# Editing a minibinder against a DUF4162 domain-containing protein

The target is a DUF4162 domain-containing protein from the Terrabacteria group.

Target sequence: MAILYTTHYEDAERLCDRVGIIDEGKIRAEGTRRELVGLIGQRDRVSLTVSGSLTEAATALRALDGVEEATQHEAGIELLVNEARSLLPRILEVATAAGASVSGVEIAEPDLEAVFLHLTGRALRD

Starting binder sequence: SLNFRFMVFMKKDAPRLKSAEVEQKGDTVEIKLKDKDGNELKATVKASDPSVLLKLGGNPLFIAFSNN

Backbone model:
């Protein structure tokens, strides 16, 4: 299934703060972008490029309030968090206190297109 | 079976939506929206032109459809 982009979608996203998603004549969800992605369980992803005590940092970050997952890999730590921008200072503080040196941060936030696909795609076409 | 899906984009201070009714007749889609303040919007749009600017209770809103 393909999601339809219209010429007005980018304008609507800039001019409006709330989105209602309707499927099969039902209001499936309504809220801000953040509320909608939170409601369906999608979270911000924070990718830390880390050296030093990676295992200790991942353990400490996994225990931090607001961090739902922390996964260590060879050169860094991937986090799933509810609100990355507000939590980022605390994330860096905890990682540093655990003996890690953070050299890079990337944040990926879910968008409304992904929410729309997730909600409507799961309703299955007949 | 109907696979009709759309998004409604609203201003932050617009009343919340209470209900949405949708009926498709060929390429014509009839939409009835109600908000919690009792305002109603009835609109007829073409499924082939899936993006429209409308008003509900004096507040602008955008509707964007999926054609599939």
């Amino acid at each position: 299934m393909a999601i339809l982009y219209t010429t007005h979608y980018e304008d609507a996203e800039r001019l409006c703060d709330r989105v209602g998603i309707i499927d099969e004549g039902k209001i499936r969800a309504e809220g801000t972008r953040r509320e909608l992605v939170g409601l369906i369980g999608q979270r911000d992803r924070v990718s830390l490029t880390v050296s030093g005590s990676l295992t200790e940092a991942a353990t400490a970050l996994r225990a931090l309030d607001g961090v739902e997952e922390a996964t260590q890999h060879e050169a860094g730590i991937e986090l799933l968090v509810n609100e990355a921008r507000s939590l980022l200072p605390r994330i860096l503080e905890v990682a540093t206190a655990a003996g890690a040196s953070v050299s890079g941060v990337e944040i990926a936030e879910p968008d409304l297109e992904a929410v729309f696909l997730h909600l409507t795609g799961r309703a299955l076409r007949d | 079976s109907l696979n009709f899906r759309f998004m409604v984009f609203m201003k932050k201070d617009a009343p919340r939506l209470k209900s949405a009714e949708v009926e498709q007749k060929g390429d014509t889609v009839e939409i009835k929206l109600k908000d919690k303040d009792g305002n109603e919007l009835k609109a007829t749009v073409k499924a082939s032109d899936p993006s429209v600017l409308l008003k509900l209770g004096g507040n602008p809103l955008f509707i964007a459809f999926s054609n599939n």

All structures and effects described here are predictions from a structural model, plausible but untested by experiment.

## Trial 1: S19N, P50E, N67Q

S19N sits in the binder's second strand, and P50E and N67Q in loops. The starting design, our baseline, has no reliable docking position, so the old residues have no assignable contacts. The variant is predicted to keep roughly the baseline's affinity. Its placement is also uncertain, and the edits are dropped.

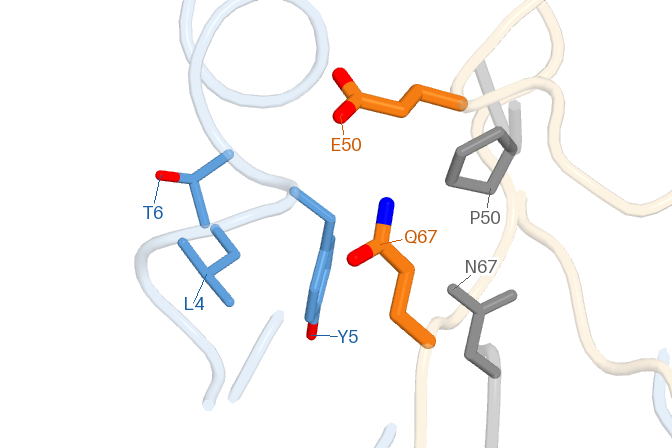
Binder edits P50E and N67Q with target L4, Y5 and T6, showing old side chains in gray, new ones in orange and target residues in blue. Only one of the repeated predictions is pictured each time, with dashes for its possible hydrogen bonds; the text follows the consensus of the predictions, so the two can differ.

## Trial 2: K12Y

K12Y replaces a binder loop lysine, which has no defined partner, with an aromatic ring. In silico, affinity is on par with the baseline. The binder still finds no definite site, and K12 stays.

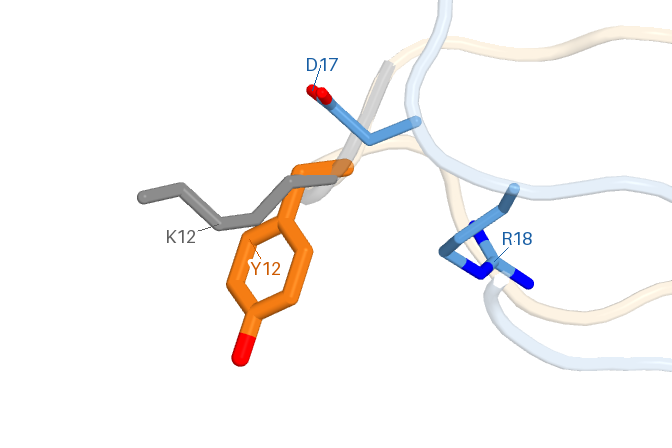
Binder edit K12Y with target D17 and R18.

## Trial 3: N3A, F9M, K11N, S66A

N3A, K11N and S66A shorten polar loop side chains, while F9M makes a first-strand side chain more flexible. None has established contacts. Together they are expected to leave the complex about as stable as before. Docking remains unresolved, and the baseline stands.

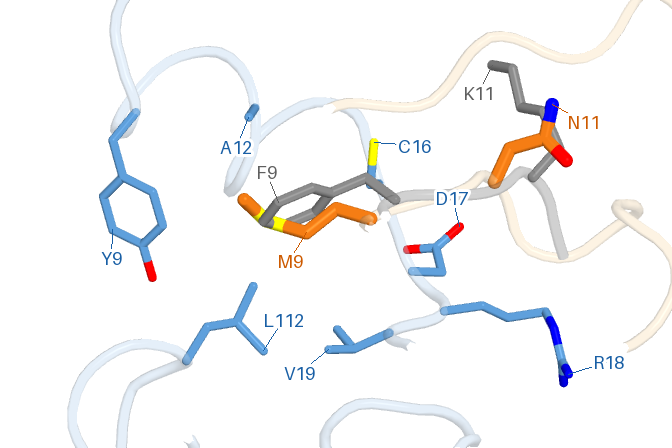
Binder edits F9M and K11N with target Y9, A12, C16, D17, R18, V19 and L112.

## Trial 4: F9M

F9M now comes alone, replacing a ring whose partners are unknown. The variant is predicted to bind about as well as the baseline. It does take up a definite position, with binder M9 against target Y9, A12, E13 and C16. Methionine plausibly suits this partly nonpolar, mostly helical patch, but without a clear gain it is not retained.

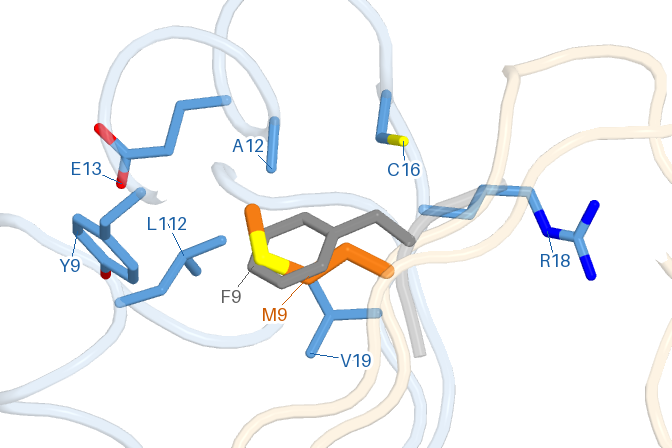
Binder edit F9M with target Y9, A12, E13, C16 and their neighbors.

## Trial 5: F6R, M7F, A20R, P50K

F6R and M7F alter the binder's first strand, A20R its second and P50K a loop, all without defined contacts. In silico, affinity declines relative to the baseline, and the set is rejected. Added positive charge or altered strand packing could be responsible, but there is no trustworthy interface to inspect.

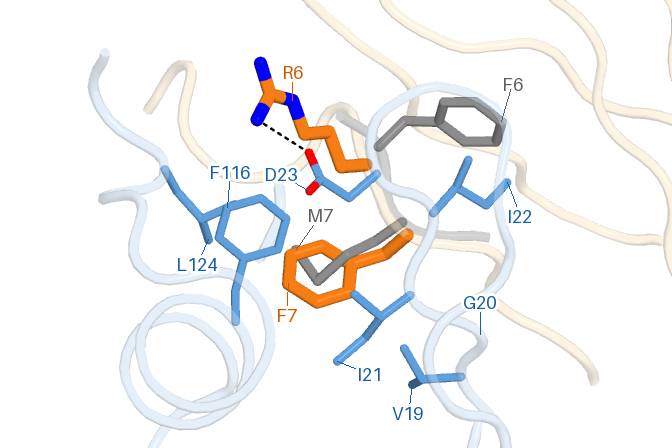
Binder edits M7F and F6R with target V19 through D23, F116 and L124.

## Trial 6: N3V, F6V, P50A, S51P

N3V and P50A change loops, F6V shrinks a first-strand side chain, and S51P puts proline in the fifth strand. The old residues' partners are again unknown. These edits are expected to leave binding essentially unchanged. No dependable arrangement emerges, and none is kept.

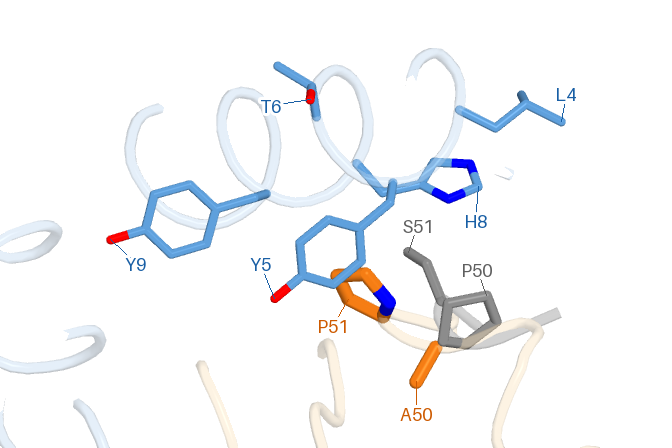
Binder edits S51P and P50A with target L4, Y5, T6, H8 and Y9.

## Trial 7: N68D

N68D makes the binder's C-terminal asparagine, which has no assigned contact, acidic. The variant is predicted to match the baseline's affinity. The charge does not settle where the binder sits, so we keep the starting design.

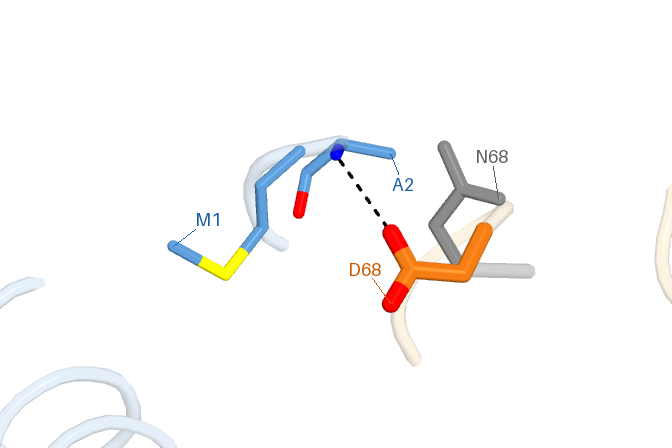
Binder edit N68D with target M1 and A2.

## Trial 8: R5P

R5P replaces a long, positive side chain just before the binder's first strand with a small, rigid ring. The arginine has no defined contacts. In silico, affinity improves greatly, and this variant becomes the baseline.

The binder now docks clearly, with its P5 against target D23, F116 and T120. Proline offers a compact nonpolar surface to the phenylalanine ring and the threonine methyl group. It also restricts the backbone, which may hold the following strand in a shape suited to binding.

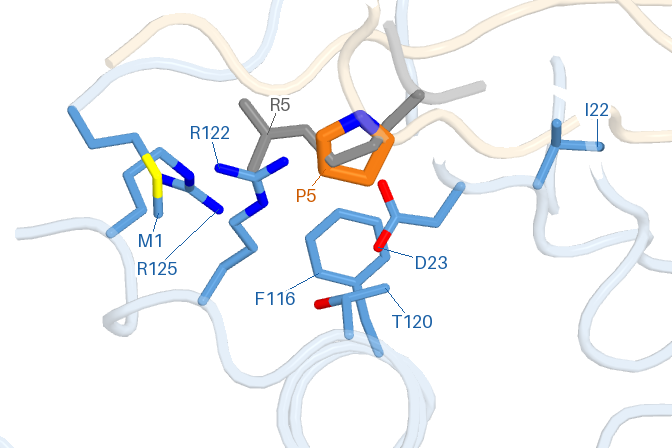
Binder edit R5P with target residues including D23, F116, T120 and R122.

## Trial 9: P50A, A64R, S66A

P50A and S66A sit in binder loops, and A64R in the sixth strand. Beforehand, P50 touches target Y5 and T6, A64 touches target Y5, and S66 touches target F116. The edits are expected to strengthen the complex, and all three enter the baseline.

The binder shifts toward the target's C-terminal loop. Its R64 forms salt bridges with target E13 and E113 and lies against L124. Binder A66 meets target F116 and R122 and makes a backbone hydrogen bond to R125, which binder A50 also touches. Elsewhere, binder M7 reaches target L124 and the backbones of binder A47 and S48 bond to target R125, while binder F62 leaves target T7, A12 and C16. Charge pairing and a less polar neighbor for F116 are both plausible benefits, though no edit can take sole credit.

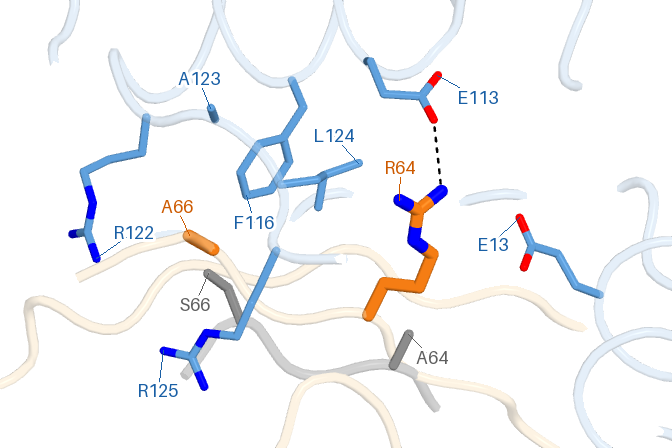
Binder edits S66A and A64R with target E13, E113, F116 and R122 through R125.

## Trial 10: L2N

L2N changes a leucine near the binder's N-terminus that rests on target E24 and shares a backbone hydrogen bond with it. The variant is predicted to keep the baseline's affinity. The asparagine makes no persistent contact, suggesting that this attachment contributes little. The edit is not adopted.

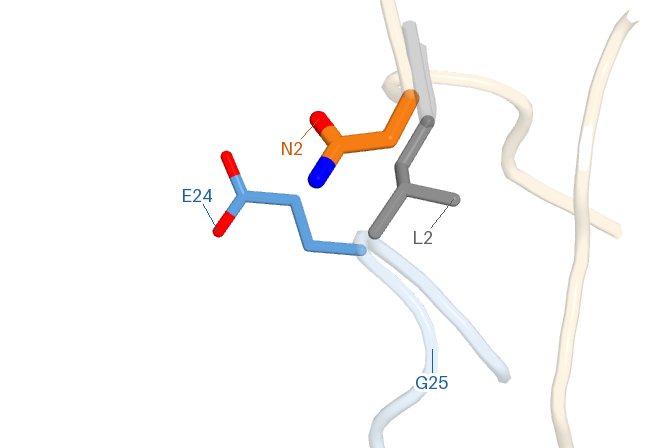
Binder edit L2N with target E24 and G25.

## Trial 11: N67D

N67D adds negative charge at a binder loop residue that touches target R125 and hydrogen bonds through its backbone to target R122 and A123. In silico, affinity is level with the baseline, which stays. Aspartate preserves those contacts, as backbone bonds often allow, but gains no salt bridge to the nearby arginines. Binder N68 loses its hydrogen bond to target R125 at little apparent cost.

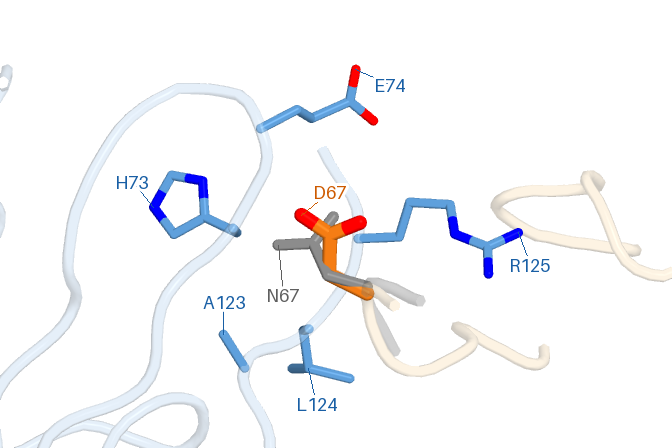
Binder edit N67D with target H73, E74, A123, L124 and R125.

## Trial 12: P5E, M7I, L17N

P5E replaces the proline lying against target D23, F116, T120 and R122. M7I changes the first-strand methionine nestled among target V19, I21, L112, F116 and L124, and L17N changes a loop residue whose backbone bonds to target E30. This combination is expected to weaken the complex severely and is discarded.

The binder no longer docks reliably. Glutamate may be repelled by target D23, and branched isoleucine may lack methionine's reach, but these effects cannot be separated.

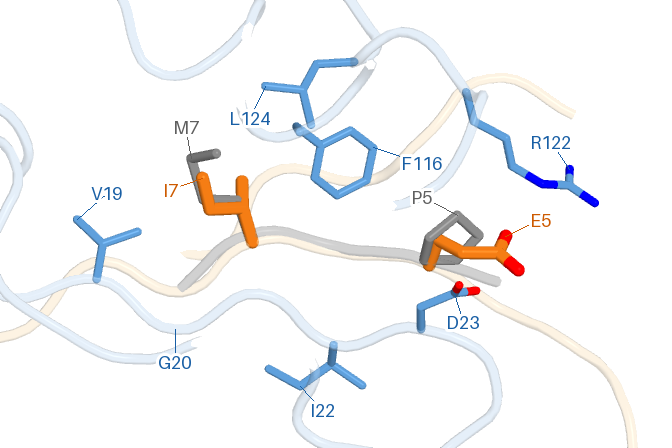
Binder edits M7I and P5E with target residues including V19, D23, F116, R122 and L124.

## Trial 13: V52M

V52M lengthens a residue in the binder's fifth strand that has no lasting target contact. The variant is predicted to retain about the same affinity. Methionine only grazes target Y9, probably burying too little surface to matter, and valine stays.

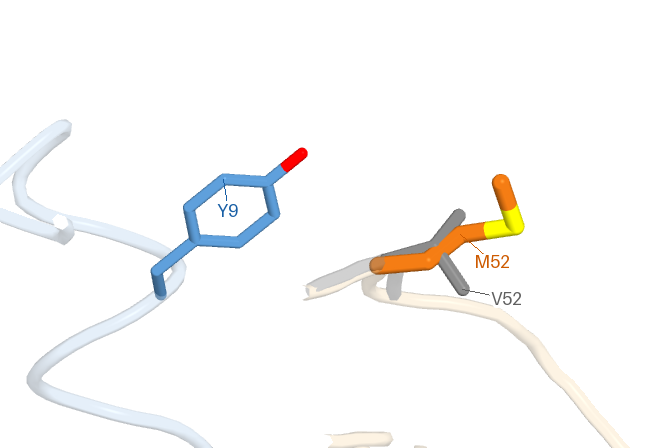
Binder edit V52M with target Y9.

## Trial 14: P5R, F9L, N67P

P5R restores arginine where proline meets target D23, F116, T120 and R122. F9L removes a ring touching target E13, V19 and L112, and N67P alters the backbone that bonds to target R122 and A123. In silico, affinity falls far below the baseline, so none is kept.

Binder R5 gains a salt bridge to target D23, but loses F116 and T120 and comes close to the like charge of R122. Binder P67, which has no amide hydrogen, still touches target R125 but loses the backbone bonds. Binder L9 trades target L112 for C16, and binder M7 loses target I21. The loss is consistent with the value of P5 in trial 8, though the other edits may contribute.

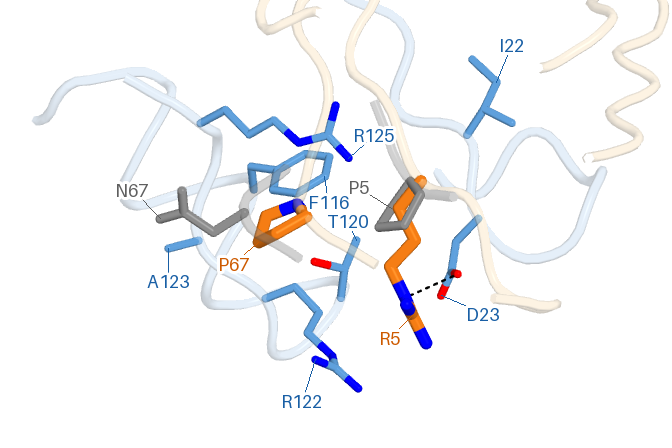
Binder edits P5R and N67P with target I22, D23, F116, T120, R122, A123 and R125.

## Trial 15: P5L, M7Y, K11V, L17E

P5L and M7Y enlarge binder residues that flank target F116. K11V and L17E change loop residues whose backbones bond to target R18 and E30, respectively. The variant is predicted to lose a great deal of affinity and is rejected.

Its position on the target becomes uncertain, so any explanation is tentative. Leucine lacks proline's backbone constraint, and tyrosine may be too bulky or polar for the methionine's pocket.

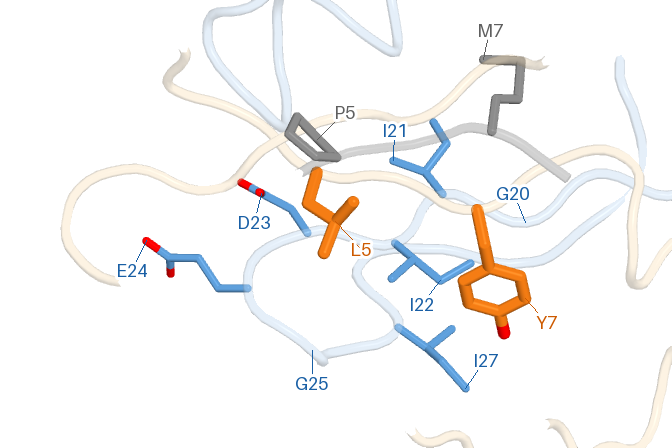
Binder edits M7Y and P5L, with the variant laid onto the baseline's pose, beside target G20 through G25 and I27.

## Trial 16: V8L, L17Q, A50D, A66E

V8L changes a first-strand residue paired through its backbone with target G20, and L17Q the loop residue bonded to target E30. A50D adds an acid where alanine touches target R125, and A66E does so beside target F116 and R122. The set is expected to weaken the complex greatly, and the baseline stands.

Binder E66 forms a salt bridge with target R122 but gives up F116 and the backbone bond to R125. Binder D50 only brushes target R125 and D126. Binder L8 keeps its strand pairing, but Q17 loses target E30 and R64 loses its bridge to target E13. Acids look attractive beside these arginines, yet they may disrupt the close fit that alanine allows. With four edits, the cause remains uncertain.

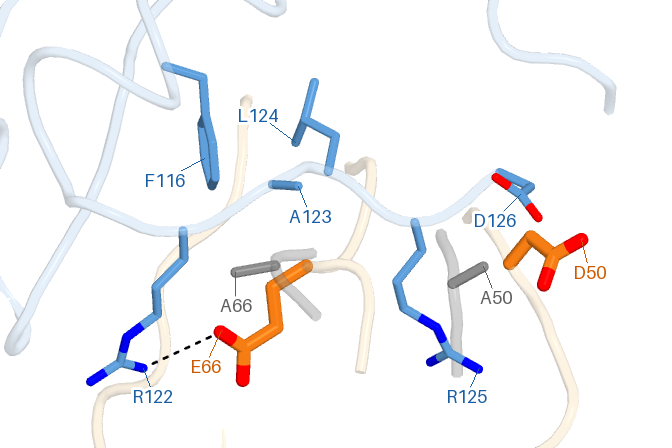
Binder edits A66E and A50D with target F116 and R122 through D126.

## Trial 17: M7Q

M7Q puts a polar side chain of similar length where methionine contacts target V19, I21, L112, F116 and L124. In silico, affinity drops sharply, and methionine stays.

Glutamine still touches target V19, F116 and L124 and hydrogen bonds to the backbone of L112, but loses the packing against I21 and L112. This single edit isolates the importance of binder position 7. The new bond probably cannot repay the cost of stripping water from an amide in a hydrophobic pocket.

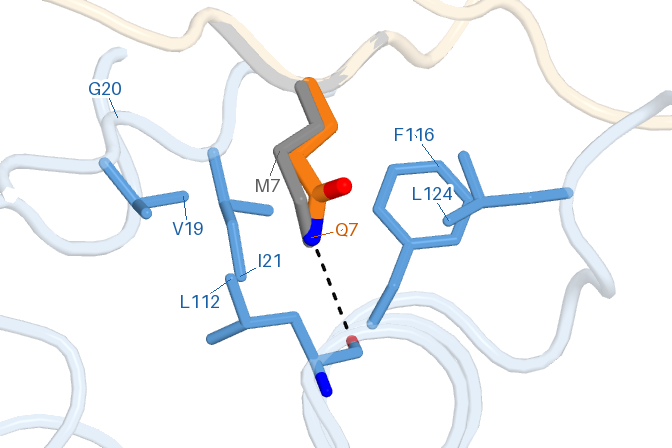
Binder edit M7Q with target V19, G20, I21, L112, F116 and L124.

## Trial 18: F9Y

F9Y adds a hydroxyl to the binder ring that touches target E13, V19 and L112. It is expected to leave the strength of the complex about unchanged and is not adopted. The tyrosine hydrogen bonds to target E13 and keeps V19 but loses L112, while binder M10 picks up target E30. These gains and losses may simply cancel.

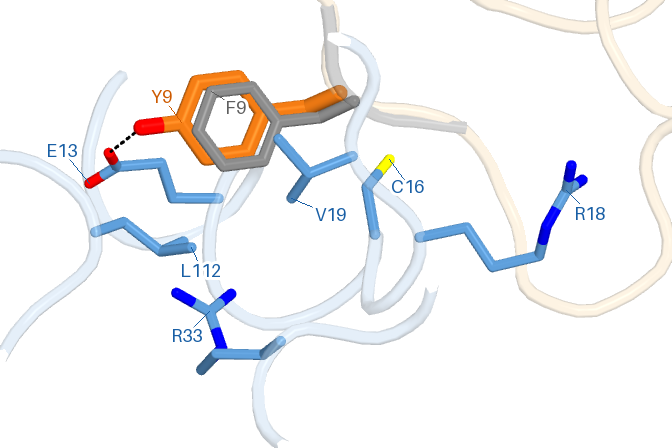
Binder edit F9Y with target E13, C16, R18, V19, R33 and L112.

## Trial 19: L2K, F4R, K18E, F62P

L2K replaces the leucine on target E24, and F4R a loop residue with no stable contact. K18E reverses a second-strand charge that skims target I27, and F62P replaces a sixth-strand ring lying on target Y9 and E13. The variant is predicted to gain affinity and becomes the baseline.

Binder P62 keeps those partners and adds target A12 and C16. Binder F9 also gains target C16 while losing L112, and binder M10 gains target V19 and E30. The smaller proline may let the binder sit closer to the target helix, although its effect is not isolated. The charged edits show no obvious benefit: binder K2 makes no lasting contact, E18 still skims target I27, and R4 approaches the like charge of target R125. The predicted gain also comes despite binder R64 losing its bridge to target E13, and binder A66 its bond to target R125.

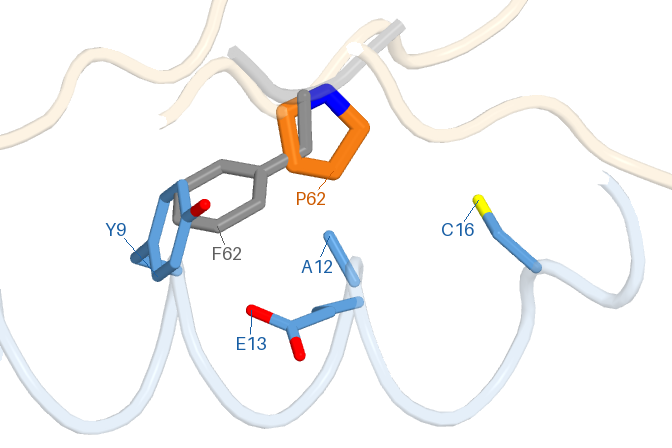
Binder edit F62P with target Y9, A12, E13 and C16.

## What the target wants from a binder

The best design comes from trial 19 and is predicted to bind far better than the start. It carries L2K, F4R, R5P, K18E, P50A, F62P, A64R and S66A.

Final binder sequence: SKNRPFMVFMKKDAPRLESAEVEQKGDTVEIKLKDKDGNELKATVKASDASVLLKLGGNPLPIRFANN

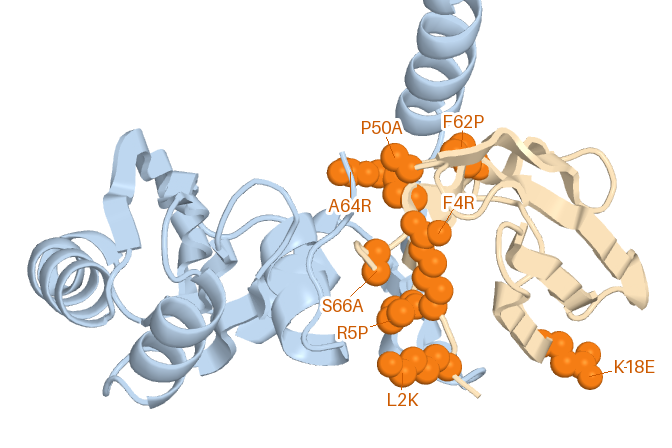
The whole final complex, with the target in pale blue, the binder in pale orange and side chains that differ from the start as orange spheres.

The predictions favor a binder that pairs with the target's strand, using the backbones of binder F6, V8 and M10 against target I22, G20, R18 and D17. The best-supported side chains are a rigid proline at binder position 5, against target F116 and T120, and a flexible, nonpolar methionine at 7, in the pocket formed by target V19, I21, L112, F116 and L124. Position 9 accepts phenylalanine or tyrosine.

On the weaker evidence of grouped edits, they favor proline at binder position 62 against the target helix, arginine at 64 near target E113, and small alanines at 50 and 66. The backbones of binder F65 and N67 hold the target's C-terminal loop, while positions 2 and 52 appear to matter little.

The predictions disfavor a polar residue at binder position 7 and the loss of P5, and more tentatively acids at 50 and 66 or proline at 67. Above all, they argue against trading the close nonpolar fit around target F116 for a new salt bridge or hydrogen bond.